Design review of a nanobody against a Methanobrevibacter Ig-like domain-containing protein

The nanobody covered a surface of strands and adjoining loops on an Ig-like domain-containing protein from Methanobrevibacter, where a hydrophobic patch lay beside a polar stretch of asparagine, serine and lysine. All structures were modeled, and every binding effect is a prediction drawn from them rather than a measurement.

Target sequence: KLNINLEPGEYILTATDPLTGLQMSYNITVLPVLFADNLEMKYKDGSTFNTLVLNGEGKPLANAKVTFNVNGVFYTKYSNSSGIAKLNINLMAGEYIITSEYDGMRISNTITIKD

Starting nanobody: QVQLVETGGGLVQPGGSLRLSCTASGFNLKDDMMNWVRQAPGKGLEWLSGIIGIGGFTYYADSVKGRFTISRDNAKNTLYLQMNSLQPDDTAVYFCAKERDDDDDYGSYDWDSYYWGQGTQVTVSS

Co-folded model of the target and the binder:
């Protein structure tokens, strides 16, 4: 099976038969797979940072391993059947950058925590 | 805790419209995927539509695509289903549903892994 780790966009895949040299070309559209909103919360209000994982057909992807990075600390969560991975945020008041990663793809967001 | 309450069902003539509401408490709609599901007399559960809190992506079963529209009002924590061009085979009890958050078992695809409302009856007859 071919694993595709491409940025969203349009691509042309050309396959060549090594015995005959026959080539066939296919159009590939890679859709965005990670989505998240910036989080604004109050200190210790129980909020989660949520990241949505979609498959290449734009549908929720369950049991996807999502790695969050907040201030260099890594946390692993798995998406539920709705494609959502949730990280409880218990950080002190301040502003933070959180990065979500799935299968080499990354997005970054802000977390703002007020007193 | 999590509660879901459906309203807006009733009797309509074929070709008519209804708007169902689902008021949620115990969680925020913006954090989850919400679903509409129905059960016609003598039949199993049929998933109709879903909306994901992040990004507002919507999904529809082929049986209702083009006729039903899912939407939400996050400020009121309320989910909606606009049903147009209703036909007698749309007669069913309609439920809103959400996946349980504290379940690490991703392999459960049965509906026992969801919170459900009590349902609202929709009857389409001349």
């Amino acid at each position: 099976k071919l694993n595709i780790n491409l940025e969203p966009g349009e691509y042309i895949l050309t396959a060549t038969d090594p015995l005959t040299g026959l080539q066939m070309s296919y159009n590939i559209t890679v859709l965005p797979v990670l989505f998240a909103d910036n989080l604004e919360m109050k200190y210790k209000d129980g909020s989660t940072f949520n990241t949505l994982v979609l498959n290449g057909e734009g549908k929720p992807l369950a049991n996807a391993k999502v790695t969050f990075n907040v201030n260099g600390v890594f946390y692993t969560k798995y998406s539920n059947s709705s494609g959502i991975a949730k990280l409880n945020i218990n950080l002190m008041a301040g502003e933070y950058i959180i990065t979500s990663e799935y299968d080499g793809m990354r997005i970054s967001n802000t977390i703002t925590i007020k007193d | 805790q999590v509660q879901l309450v459906e309203t807006g069902g009733g009797l309509v003539q074929p070709g008519g419209s209804l708007r169902l509401s689902c008021t949620a408490s115990g969680f925020n709609l913006k954090d989850d995927m919400m679903n509409w599901v129905r059960q016609a007399p003598g039949k199993g559960l049929e998933w109709l539509s879903g909306i994901i809190g992040i990004g507002g992506f919507t999904y529809y079963a082929d049986s209702v695509k083009g006729r039903f529209t899912i939407s939400r009002d996050n400020a009121k924590n309320t989910l909606y289903l606009q049903m147009n061009s209703l036909q007698p085979d749309d007669t069913a009890v309609y439920f809103c549903a959400k996946e349980r958050d504290d379940d690490d078992d991703y392999g459960s695809y049965d509906w026992d892994s969801y919170y459900w409302g009590q349902g609202t009856q929709v009857t389409v007859s001349s």

Numbering runs sequentially along each chain and follows no antibody scheme. In the starting design, which was the first lead, CDR2 residues Ile52, Ile54 and Phe57 covered the patch around target Phe35 and Leu52, while binder Tyr59 lay against a neighboring loop. In CDR1, Asp31 hydrogen-bonded to target Asn50, Asp32 paired with target Lys86, and Met33 rested on target Ser82. CDR3 reached target Asn63, Asn80 through Ser82, and Lys86.

1. The binder with Tyr59Gln was predicted to bind far less avidly than the current lead. The tyrosine had hydrogen-bonded to the backbone of target Gly58 and rested against target Lys59 and Pro60. The variant could not be placed reliably. Glutamine can also donate a hydrogen bond, so the ring's reach and flat surface were probably what it lacked.

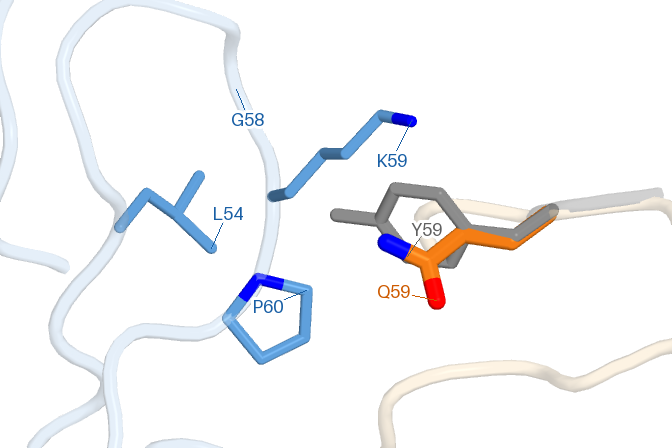
Tyr59Gln is shown with the old side chain in gray, the new one in orange, and target Leu54, Gly58, Lys59 and Pro60 in blue. Each close-up shows one of several predicted models, with close polar atoms joined by dashes; the text goes by what most predictions agree on, which may be fewer bonds.

2. Versus the current lead, Asp31Glu/Tyr59Gln/Glu99Pro/Tyr114Trp was expected to bind far worse. No dependable binding geometry emerged. Proline could not reproduce the side-chain hydrogen bonds from binder Glu99 to target Ser81 and Ser82, but Tyr59Gln had been damaging enough alone, leaving the cost of the other replacements unknown.

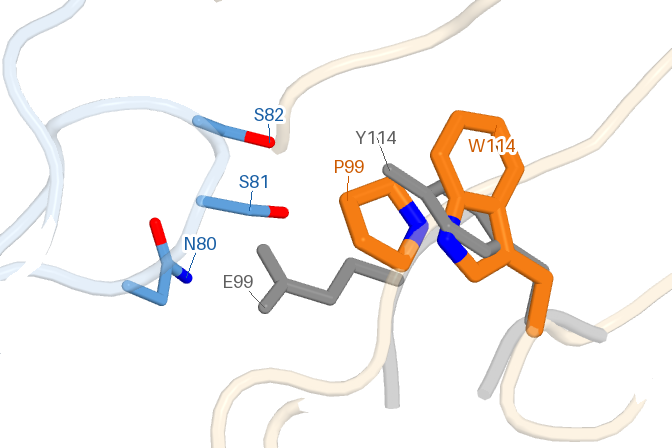
Glu99Pro and Tyr114Trp are overlaid on the earlier pose beside target Asn80, Ser81 and Ser82.

3. The Ile54Val/Phe57Tyr/Tyr59His/Tyr106Leu variant performed far worse than the current lead in modeling. Binder Ile54 and Phe57 had both covered target Phe35 and Leu52, and binder Tyr106 had touched target Asn63. Smaller or more polar CDR2 side chains plausibly suited the hydrophobic patch poorly, though the variant's placement was uncertain and no replacement was isolated.

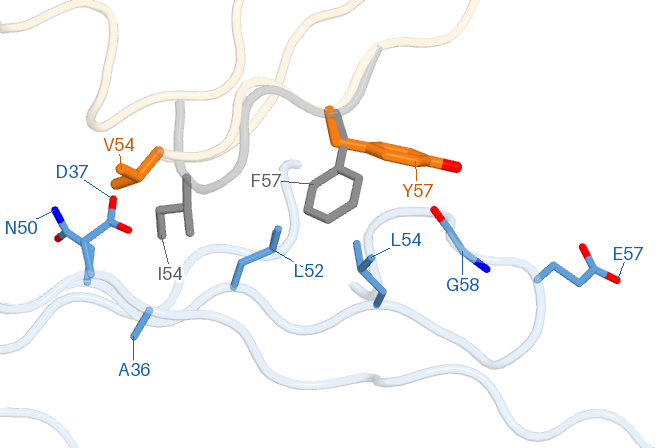
Ile54Val and Phe57Tyr are overlaid on the earlier pose near target Ala36, Asn50, Leu52 and Leu54.

4. For Asp101Trp, the computed verdict was roughly neutral for binding. A salt bridge to target Lys86 gave way to packing against target Asn80 and Lys86, suggesting that the broad indole made up for the lost charge pair. Binder Glu99 gained a hydrogen bond to target Asn80 and lost its bond to the target Ser82 backbone. The lead was unchanged.

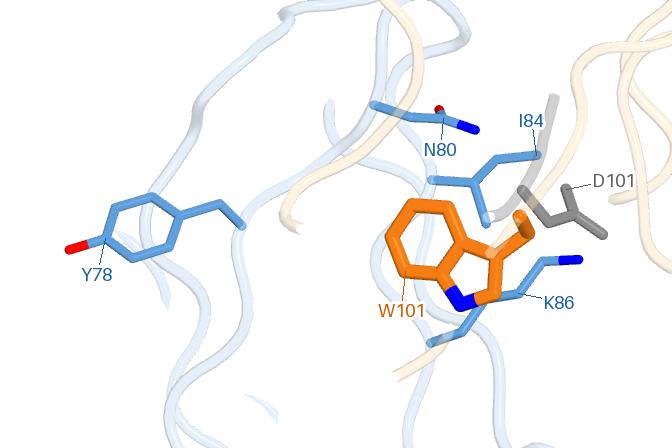
Asp101Trp is shown with target Tyr78, Asn80, Ile84 and Lys86.

5. The Leu29Ile/Asp31His/Ile54Leu/Gly55Arg variant was predicted to bind far less strongly. It found no convincing orientation. Binder Asp31 and Ile54 had both engaged target Asn50, whereas binder Leu29 and Gly55 had made no lasting contact. Reshaping the isoleucine or crowding it with arginine may have disturbed CDR2, but the causes could not be separated.

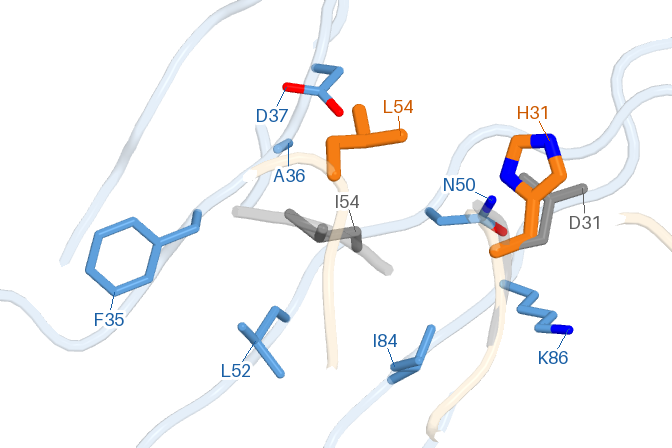
Ile54Leu and Asp31His are overlaid on the earlier pose near target Phe35, Asn50, Leu52 and Lys86.

6. Asp105Glu appeared inconsequential for predicted binding. Neither side chain held a contact with the target, so lengthening the acid by a methylene presumably changed little. The starting design remained the lead.

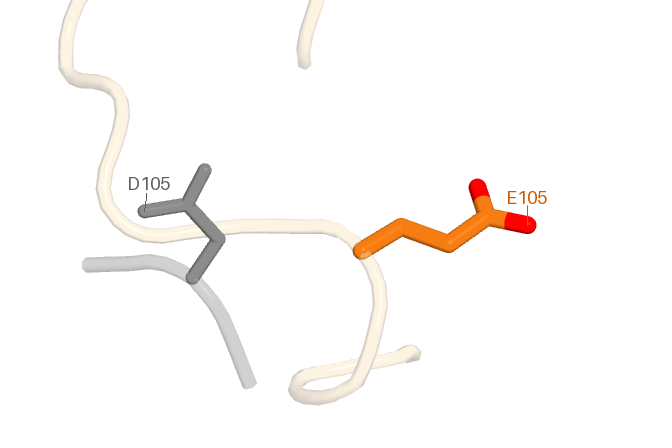
Asp105Glu is shown with the old binder overlaid on the new pose and no target residue close enough to draw.

7. The binder with Tyr114Phe was expected to bind about as avidly as the current lead. The tyrosine had only grazed target Ser81, and phenylalanine made no persistent contact, so the hydroxyl seemed dispensable. Binder Glu99 again lost its bond to the target Ser82 backbone without evident cost. The replacement was not kept.

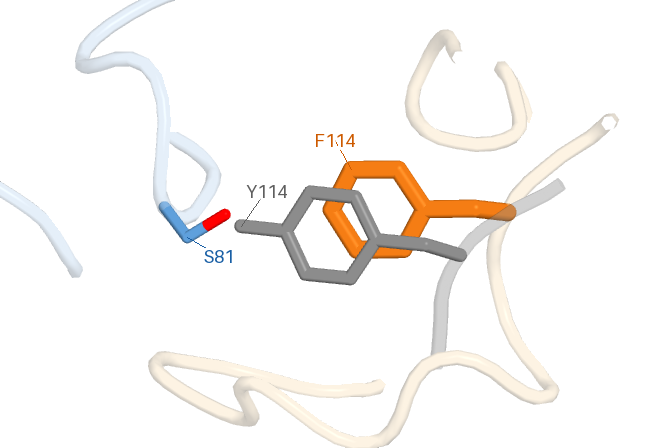
Tyr114Phe is shown with target Ser81.

8. Versus the current lead, Glu99His was predicted to bind far worse. The glutamate had nestled against target Asn80 and Ser81, hydrogen-bonding to the backbones and hydroxyls of target Ser81 and Ser82. The variant had no trustworthy pose. A carboxylate can accept hydrogen bonds from several directions, which the imidazole probably could not match in this loop.

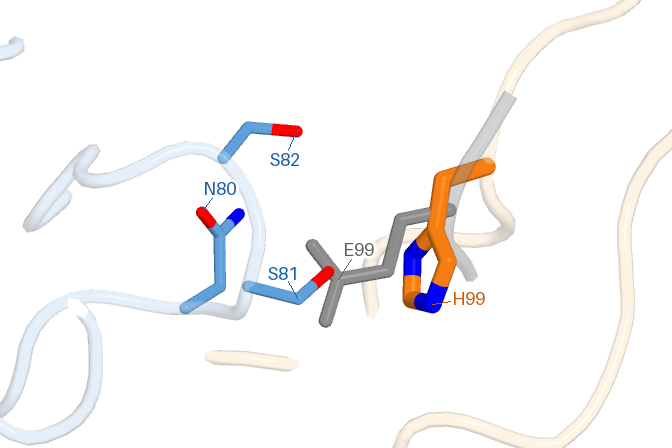
Glu99His is shown with target Asn80, Ser81 and Ser82.

9. The Asp101Trp/Asp105Glu/Gly107His/Ser113Asn variant performed better than the current lead in modeling and replaced it. Among the new side chains, only Trp101 steadily met the target, lying against its Lys86. Elsewhere, binder Asp104 gained a salt bridge to target Lys77, and binder Tyr109 gained packing with target Ala62 and a hydrogen bond to target Asn63, while binder Glu99 lost its bonds to target Ser82. Asp101Trp and Asp105Glu had each been neutral alone, so the combination may have helped by rearranging CDR3.

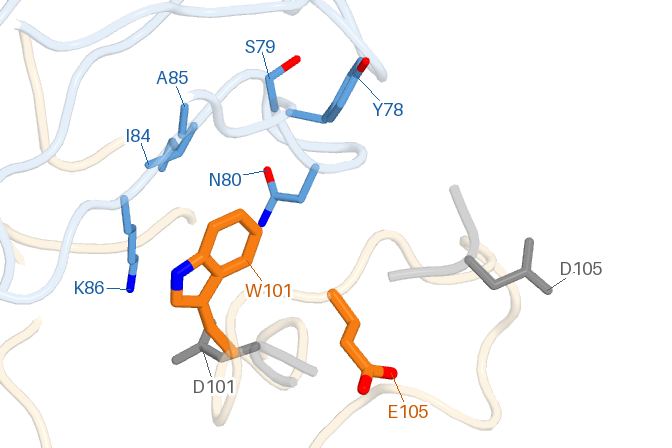
Asp101Trp and Asp105Glu are shown near target Tyr78, Asn80, Ala85 and Lys86.

10. For Asp31Ser/Tyr109Thr, the computed verdict was destabilizing for binding. Ser31 lost the aspartate's hydrogen bond to target Asn50. Thr109 merely brushed target Ser81, whereas tyrosine had spanned target Ala62, Asn63, Asn80 and Ser81 and hydrogen-bonded to target Asn63 and the Ser79 backbone. Either shortened side chain could have been responsible.

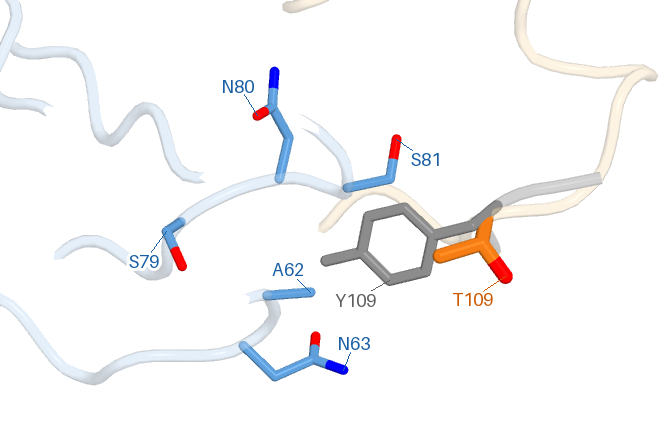
Tyr109Thr is shown with target Ala62, Asn63, Ser79, Asn80 and Ser81.

11. The Asp31Ser/Tyr59His variant was expected to bind far less strongly than the current lead. It altered the residues bonded to target Asn50 and Gly58, and no reliable complex resulted. Asp31Ser had also appeared in the milder loss of variant 10, which cast suspicion on the shorter, more polar histidine without isolating it.

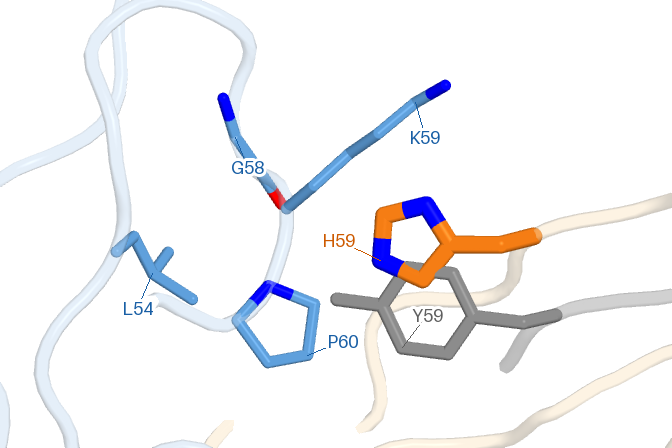
Tyr59His is shown with target Leu54, Gly58, Lys59 and Pro60.

12. Asp104Ser/Ser108Thr appeared beneficial to predicted binding, and both replacements were carried forward. Ser104 gave up the salt bridge to target Lys77 and only skimmed target Tyr78, while binder position 108 stayed out of steady contact. Binder Tyr109 lost its bond to target Asn63. However, binder His107 now hydrogen-bonded to target Asn63 and Tyr78, and binder Glu99 regained the target Ser82 backbone. The benefit was probably indirect, through a better-seated loop.

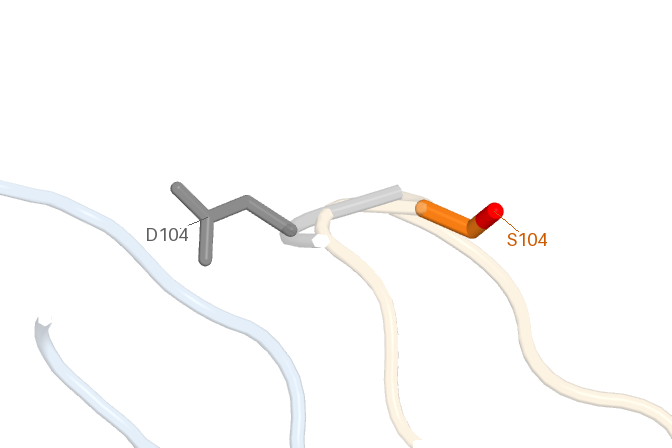
Asp104Ser is shown with the old binder overlaid on the new pose and no target residue within drawing range.

13. The binder with His107Lys was predicted to bind less avidly than the current lead. Histidine had lain along target Tyr78, Ser79 and Asn80, bonding to the Tyr78 backbone and, through its own backbone, to target Asn63. Lysine kept only a glancing contact with Asn63, and binder Tyr106 lost its packing there. A flexible cation seemed a poor substitute for the compact ring.

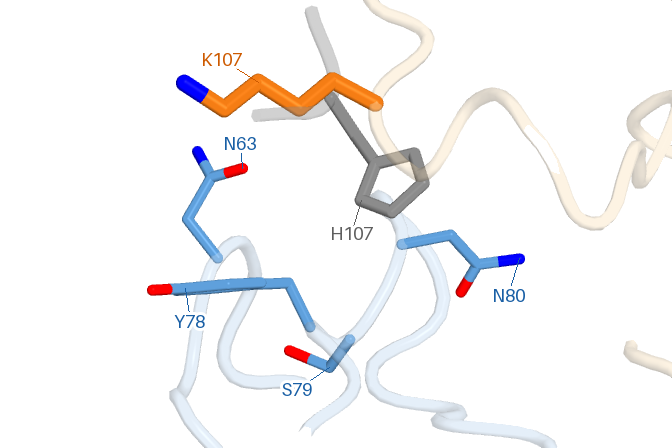
His107Lys is shown with target Asn63, Tyr78, Ser79 and Asn80.

14. Versus the current lead, His107Leu was computed to bind worse. Leucine leaned on target Asn63 but lost the histidine's hydrogen bonds and its fit along target Tyr78 through Asn80. Together with the lysine result, this suggested that the site favored a flat, hydrogen-bonding side chain over bulk alone.

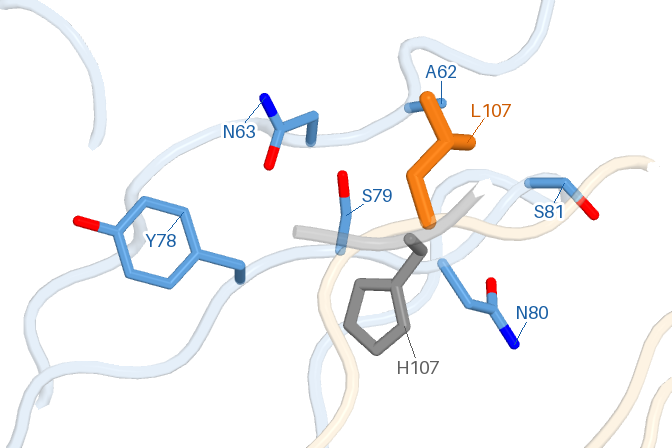
His107Leu is shown near target Asn63, Tyr78, Ser79 and Asn80.

15. The Tyr109Phe variant performed far better than the current lead in modeling and took its place. The tyrosine had rested on target Ala62 and Ser81, by then without a hydrogen bond to the target. Phenylalanine touched Ser81 only lightly, and the backbone of binder Asp31 gained a bond to target Lys86. Removing an unpaired hydroxyl may have lowered a desolvation cost, but the contacts did not explain so large a gain.

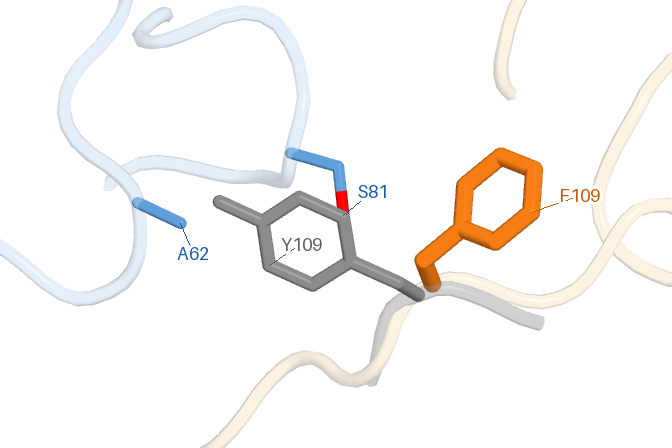
Tyr109Phe is shown with target Ala62 and Ser81.

16. For Tyr59Asp, the computed verdict was destabilizing for binding. Aspartate formed a salt bridge with target Lys59 but surrendered the hydrogen bond to the target Gly58 backbone and the packing from there to target Pro60. The charge pair apparently did not repay the loss of the ring, and the lead stood.

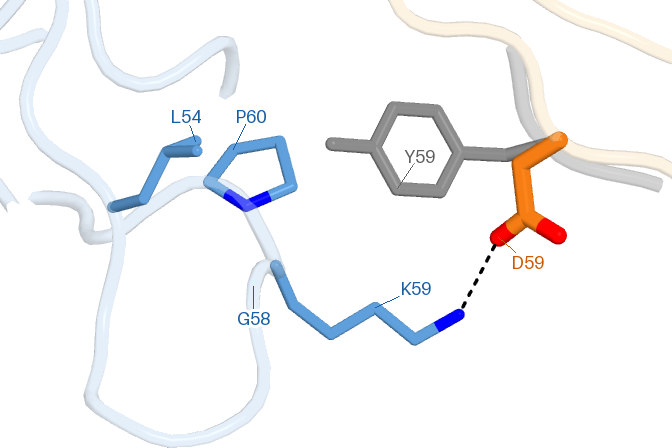
Tyr59Asp is shown with target Leu54, Gly58, Lys59 and Pro60.

The best design overall was variant 15, which carried Asp101Trp/Asp104Ser/Asp105Glu/Gly107His/Ser108Thr/Tyr109Phe/Ser113Asn, all in CDR3. Its interface was modeled with confidence, and it was predicted to bind far better than the starting design.

Final sequence: QVQLVETGGGLVQPGGSLRLSCTASGFNLKDDMMNWVRQAPGKGLEWLSGIIGIGGFTYYADSVKGRFTISRDNAKNTLYLQMNSLQPDDTAVYFCAKERWDDSEYHTFDWDNYYWGQGTQVTVSS

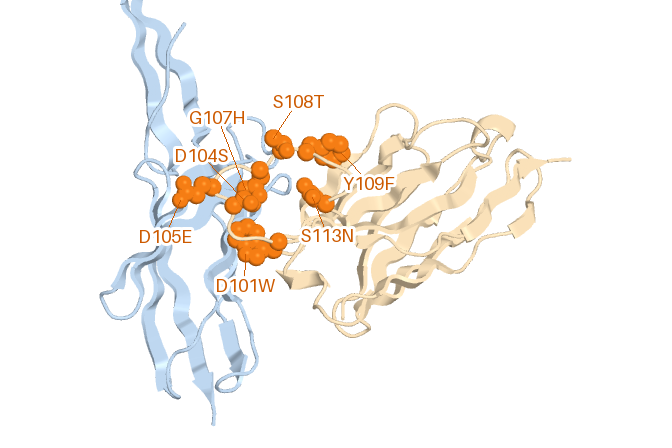
The whole final complex is shown with the target in pale blue, the binder in pale orange, and side chains that differ from the start as orange spheres.

The predictions favored a binder that kept hydrophobic Ile52, Ile54 and Phe57 over the patch around target Phe35 and Leu52, with acidic Asp31 and Asp32 facing target Asn50 and Lys86, although none of these was tested singly. The evidence was more direct for a tyrosine at binder position 59 against target Gly58 through Pro60, a glutamate at 99 among the target's loop serines, and a histidine at 107 along target Tyr78 through Asn80. In the remodeled CDR3, phenylalanine was strongly preferred to tyrosine at 109. Binder Trp101 covered target Lys86 and binder Asp103 paired with target Lys77, but the earlier salt bridges from binder positions 101 and 104 had seemed expendable. The predictions argued against replacing binder Tyr59 or Glu99, exchanging His107 for an aliphatic or long cationic side chain, and altering several CDR2 residues at once.